Researcher: The surface in question is a stretch of strand and loop, with a neighbouring helix, on a Bacteroidota (3R)-hydroxymyristoyl-[acyl-carrier-protein] dehydratase. A nanobody covers it, and both chains are numbered sequentially.

Target: MLIEGLYSVESFEKEGKNVTATVKLNAAHDVFKGHFPGNPVMPGVCMIQIIKELTEQATEKMLFLSVATNVKFMAIINPEKNDTIQLKLTITEEEAIVKVKNTTTFDDTLALKLSATFNILT

Starting nanobody: QVQLVESGGGLVQPGGSLRLSCAASGFTFSSYAMNWYRQVPGQGLEWVTSIDRDGDTDYADSVKGRFTVSRDNPKSTVSLQMNSLKPEDTGVYYCMAISSRTFDPDHWGQGTQVTVSS

The two are predicted to dock like this:
Amino acid sequence: MLIEGLYSVESFEKEGKNVTATVKLNAAHDVFKGHFPGNPVMPGVCMIQIIKELTEQATEKMLFLSVATNVKFMAIINPEKNDTIQLKLTITEEEAIVKVKNTTTFDDTLALKLSATFNILT
Amino acid sequence: QVQLVESGGGLVQPGGSLRLSCAASGFTFSSYAMNWYRQVPGQGLEWVTSIDRDGDTDYADSVKGRFTVSRDNPKSTVSLQMNSLKPEDTGVYYCMAISSRTFDPDHWGQGTQVTVSS
Repeated sequence: MLIEGLYSVESFEKEGKNVTATVKLNAAHDVFKGHFPGNPVMPGVCMIQIIKELTEQATEKMLFLSVATNVKFMAIINPEKNDTIQLKLTITEEEAIVKVKNTTTFDDTLALKLSATFNILT
Repeated sequence: QVQLVESGGGLVQPGGSLRLSCAASGFTFSSYAMNWYRQVPGQGLEWVTSIDRDGDTDYADSVKGRFTVSRDNPKSTVSLQMNSLKPEDTGVYYCMAISSRTFDPDHWGQGTQVTVSS
């Protein structure tokens, strides 16, 4: 709900456990209006939500976040300057959980490293 | 009410040191990854360093070897020791928190000014 209209998936390729997705951000989205004036910043919570939704697409399962680890924003994602990001996910499914490693880049810049464990909802 | 309050900024000469502190309240601090960003005049907002909930750190190349981030979970604080300061380190430094267990919004402080000048 919070990220409705925030992004579109421009490409989605799955090869085994690996997913490469290209996502286009909507710089006009209300989520960018508070912080910071004239210098919009992609929120970390929105990135975690995008990673969850891409993982749900890849596994065809409903997921909820158990824990995110190694959450490191290594560059600012400003959708007015770079509205296209690439996410590379490595997805491991276990009995009741899904584990994901993500790197997110724009152009040649590494912006986010994040690992997450999701529980599978049935 | 969630609050992040930065302190410790000021005016310092090149080569000097400052220690920034960020005091957190209103959330379970130990479940959050903590970050420092800076707003550099004319260059926008840039990432400085991160420390995750387990104490694992990472640094921008421009500050490696000069800055050290640490966290004190019992005191709900994250600190940034800045050594060998350069004029390009001038900016407003913001503390930022990201939940590792929920989809809570990111939390940002209001910033503290660091000025490195002769």

Modeller: The structures, and the effect of every substitution, are computed rather than measured. The nanobody's CDR2 sits by target K72, its CDR3 reaches the helix around V45, and its framework covers F36 and F73 through I76.

Researcher: Round one makes S100N, F103Q and P105Y in CDR3. S100 hydrogen-bonds to target A68, backbone to backbone; F103 rests on V45, I48, Q49, K52 and L65; P105 grazes V45. Is the variant a weaker or stronger partner?

Modeller: Stronger, the prediction says, and it becomes the reference. N100 and Q103 make only light contact, while Y105 lies against target V31 and V45. Tyrosine may take over covering the hydrophobic helix, but the three effects cannot be separated.

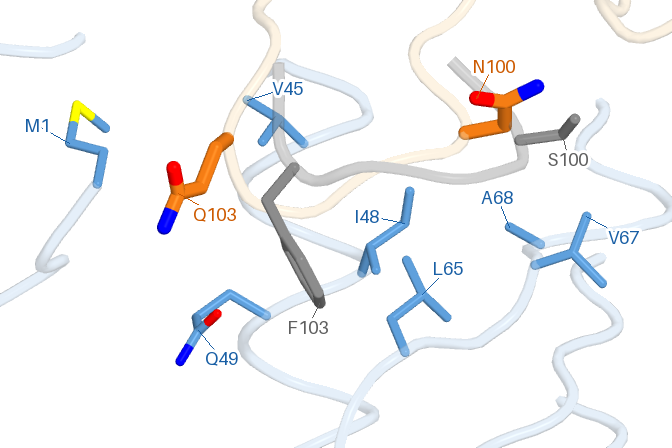
F103Q and S100N near target V45, I48, L65 and A68, with old side chains gray, new ones orange and target residues blue. Each close-up shows one of several predicted models, with close polar atoms joined by dashes; the description keeps to bonds found in a majority of the models.

Researcher: CDR3's S99 now touches target V45. Claim: S99D makes a better binder than the reference. Agree or disagree?

Modeller: Agree, it is predicted to bind better, and it is carried forward. D99 has no steady target contact, so the cause is unclear. Binder A33 and R53 gain contacts with target N70, and binder N35 bonds to F73's backbone, suggesting an indirect resettling.

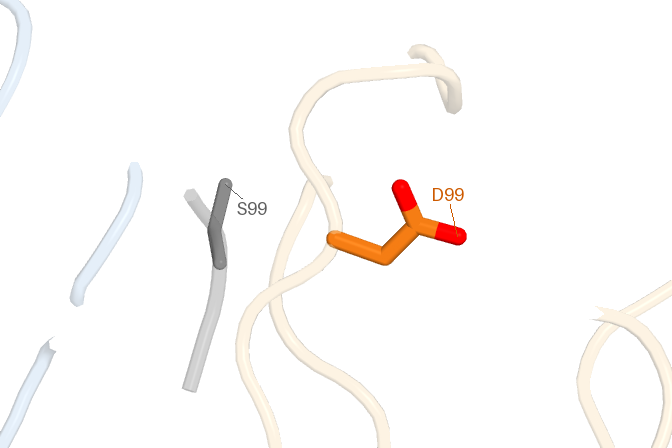
S99D, with no target residue close enough to draw.

Researcher: Take D52T and D54Y in CDR2, with I98L in CDR3. D52 contacts target N70 and K72, D54 brushes N70, and I98 sits on V71 and F73. Is binding tightened or loosened?

Modeller: Greatly loosened in the model, with no reliable placement. Lost negative charge near target K72 or a reshaped hydrophobic contact could be responsible.

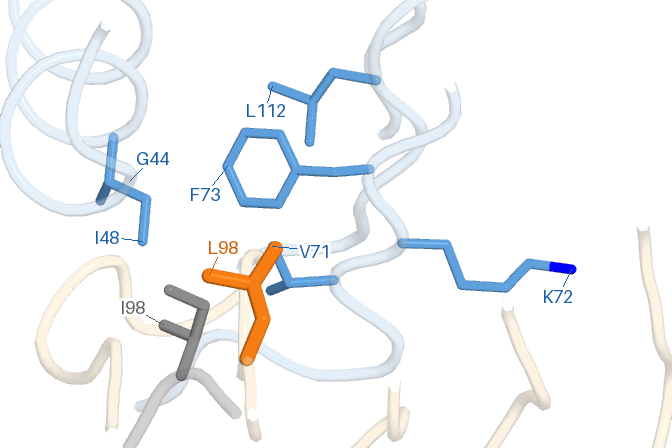
I98L beside target V71 and F73.

Researcher: CDR2's D58 forms a salt bridge with target K72 and touches M74. Is D58N a weaker or stronger partner?

Modeller: Much weaker, it appears, and no convincing complex is predicted. Asparagine keeps the size but removes the charge, so the salt bridge probably matters.

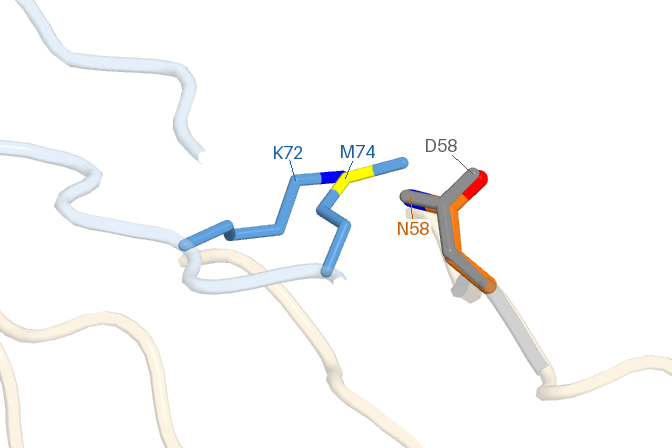
D58N beside target K72 and M74.

Researcher: Claim: D58Y, putting a ring by target K72 and M74, beats the reference. Agree?

Modeller: Disagree; predicted binding is far worse. The nanobody docks differently, with Y58 against target K33 and G34. An aromatic ring seems no replacement for the charge.

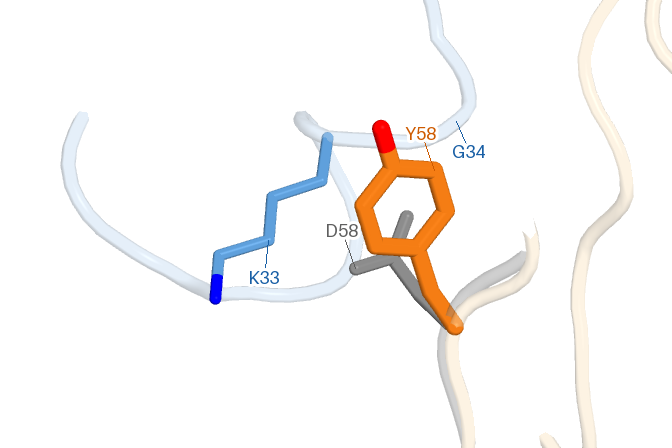
D58Y with target K33 and G34.

Researcher: CDR1's A33 lies against target N70 and K72. Does A33N tighten or loosen binding?

Modeller: The model has it loosened severely, without a dependable pose. Asparagine may be too large so close to the target strand.

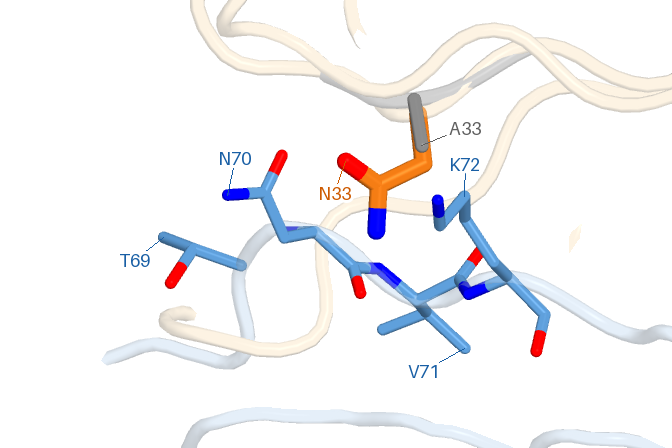
A33N beside target T69 through K72.

Researcher: And A33G, removing the methyl group beside target N70 and K72: weaker or stronger?

Modeller: Far weaker by prediction, again with no credible docking. Glycine offers less packing and more flexibility, so this position seems to need a close fit, not merely smallness.

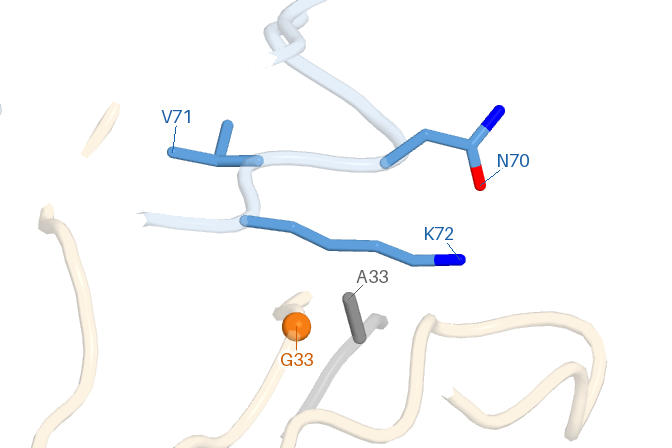
A33G beside target N70, V71 and K72.

Researcher: Consider N100E, Q103F and Y105P. In the reference, N100 contacts target L65 and V67 and bonds to the S66 and A68 backbones. Q103 grazes V45, and Y105 covers V45, I48 and L65. Claim: this variant binds better.

Modeller: Disagree; it is expected to bind far worse. F103 covers the hydrophobic patch again, but P105 loses steady contact and E100 shifts to target V71. Losing asparagine's backbone bonds may contribute, though all three changed together.

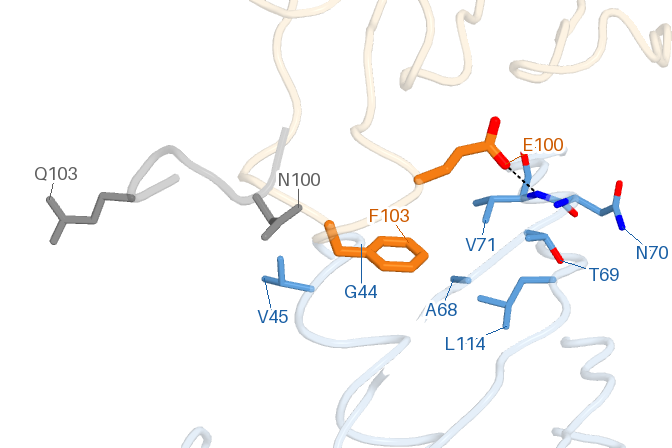
N100E and Q103F near target V45, A68 and V71.

Researcher: What about S31T in CDR1, with D54E and N100G? S31 and D54 lightly touch target T69 and N70 respectively, and N100 has those backbone bonds. Tightened or loosened?

Modeller: Sharply loosened, going by the prediction. T31 and E54 find no steady partner, and G100 only skims target I48, L65 and A68. Suspicion again falls on losing N100, without isolating it.

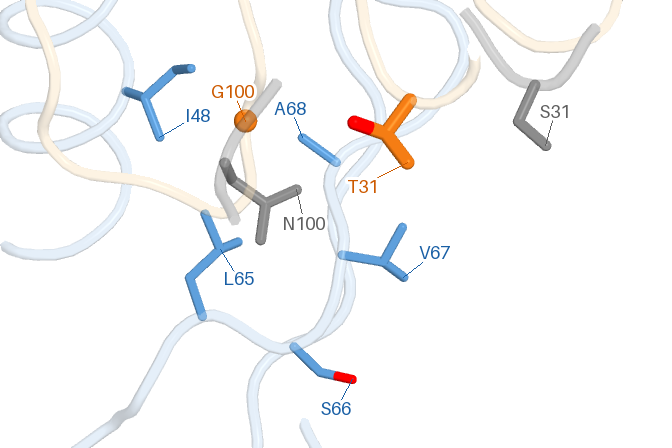
N100G and S31T, with target I48 and L65 through A68.

Researcher: CDR1's Y32 makes only glancing contact with target A68. Is Y32H a weaker or stronger partner?

Modeller: Stronger, as modelled, and it becomes the reference. H32 settles against target T69, and framework W108 gains contact with target F36. The smaller ring plausibly fits this loop better.

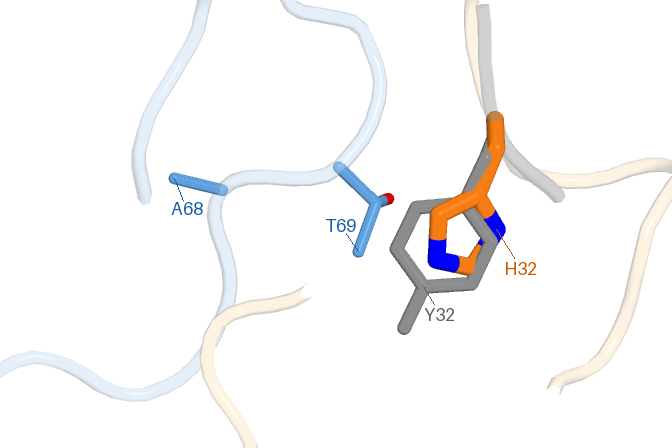
Y32H beside target A68 and T69.

Researcher: Binder D52 now has its own salt bridge to target K72. Claim: D52Q improves on the reference.

Modeller: Disagree; computed binding is much worse, with no trustworthy pose. Glutamine is neutral and longer. Like threonine earlier, it cannot pair charges with the lysine, a likely reason.

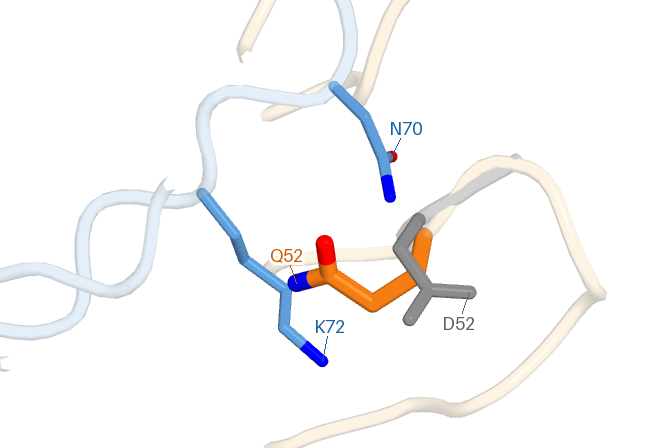
D52Q beside target N70 and K72.

Researcher: Take H32W, with D104Y and D106T in CDR3. H32 touches target T69, D104 brushes V45, and D106 contacts P43 and bonds to the G44 and V45 backbones. Tightened or loosened?

Modeller: Greatly loosened, with no settled complex predicted. Aspartate suits the exposed backbone amides at a helix's start, so losing D106 may hurt, but either new ring could also crowd the interface.

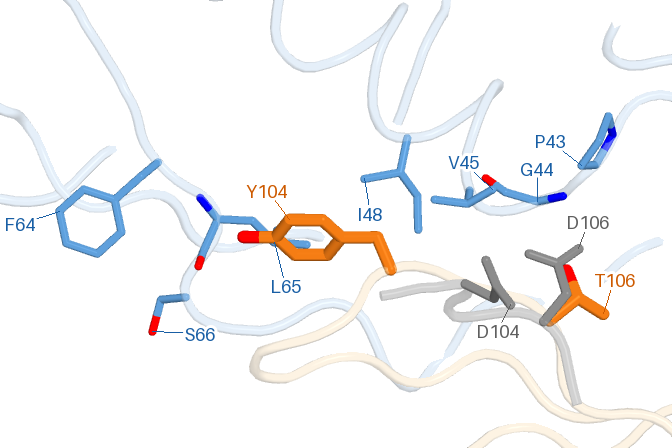
D104Y and D106T near target P43, G44 and V45.

Researcher: Binder A33 now nestles against target N70, V71 and K72, with a backbone-to-backbone bond to T69. Is A33T weaker or stronger?

Modeller: Much weaker in the prediction, which finds no reliable arrangement. A branched side chain probably crowds the strand. With asparagine and glycine also faring poorly, alanine looks the best size.

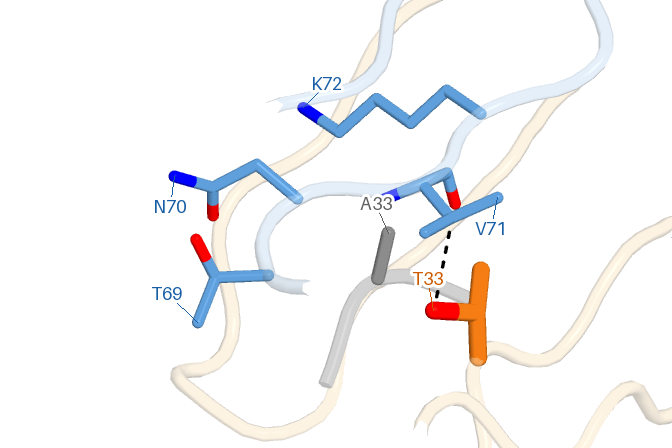
A33T beside target T69 through K72.

Researcher: Consider R53T and D56F in CDR2, plus I98W. The backbones of R53 and D56 bond to target N70 and K72 respectively, and I98 rests on V71 and F73. Claim: the variant binds better.

Modeller: Disagree; modelled binding is far worse, and its placement uncertain. Tryptophan may overfill the space, or the CDR2 changes may disturb that loop's hydrogen bonds.

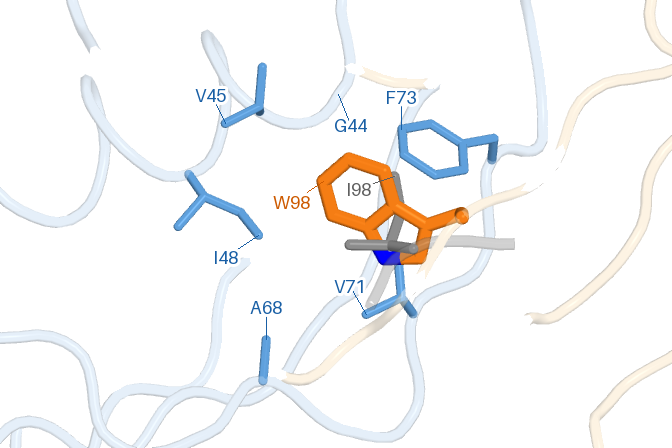
I98W near target I48, V71 and F73.

Researcher: With D58H replacing the aspartate that pairs with target K72 and touches M74, is binding tightened or loosened?

Modeller: Loosened a great deal, the model suggests. The nanobody adopts another pose, with H58 against target K33. All three replacements here lack negative charge, which likely explains their shared result.

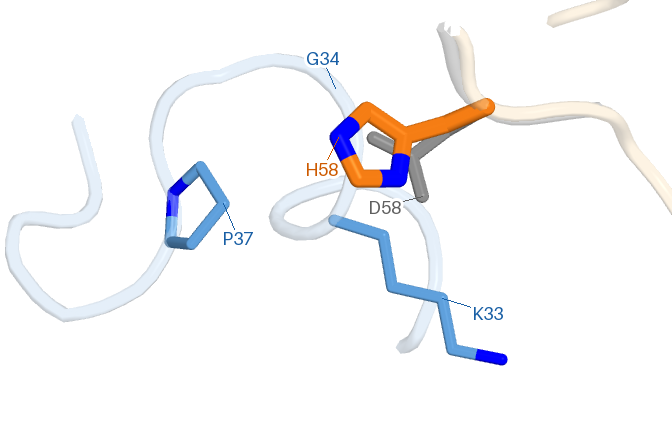
D58H with target K33, G34 and P37.

Researcher: Take S50L and R53S in CDR2, with D104E. S50 touches target K72 and bonds to F73's backbone, R53 engages N70, and D104 skims V45. Weaker or stronger?

Modeller: Far weaker, as computed, with no convincing pose. Leucine adds bulk and lacks serine's hydroxyl, a plausible cause, though the other substitutions may share the blame.

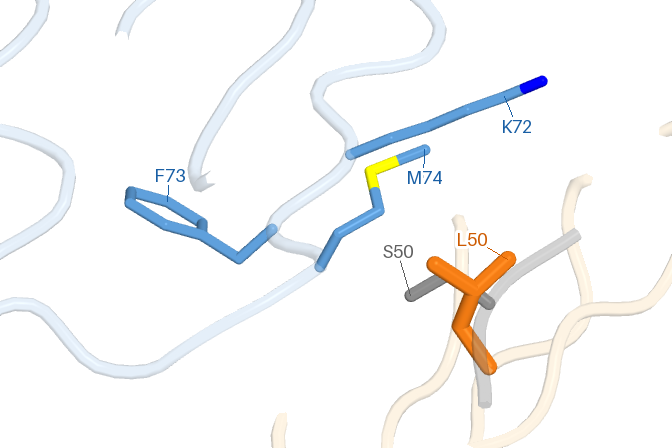
S50L beside target K72, F73 and M74.

Researcher: Which design comes out best overall?

Modeller: The round-ten reference, carrying Y32H, S99D, S100N, F103Q and P105Y. It is predicted to bind far better than the start, with a confidently modelled interface.

Final nanobody: QVQLVESGGGLVQPGGSLRLSCAASGFTFSSHAMNWYRQVPGQGLEWVTSIDRDGDTDYADSVKGRFTVSRDNPKSTVSLQMNSLKPEDTGVYYCMAIDNRTQDYDHWGQGTQVTVSS

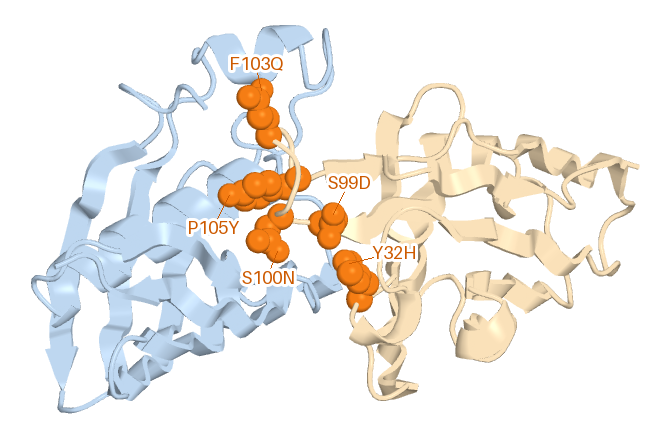
The final complex, target pale blue and binder pale orange, with side chains that differ from the start as orange spheres.

Researcher: So what does this target want from a binder?

Modeller: The predictions most clearly favor aspartates at binder 52 and 58, pairing with target K72, and alanine at 33. Single substitutions also support histidine at 32 and, for less clear reasons, aspartate at 99.

With less direct evidence, they favor polar side chains that bond to target backbone: N35 and S50 at F73, N100 at S66 and A68, and D106 at the helix's start. Hydrophobic cover comes from binder I98 on V71 and F73, Y105 on V45, I48 and L65, and framework Y37, L45, W47 and W108 over F73 through I76 and F36.

Avoid neutralizing either aspartate that pairs with target K72 or resizing binder A33, and be wary of adding bulk where the nanobody already lies close against the strand.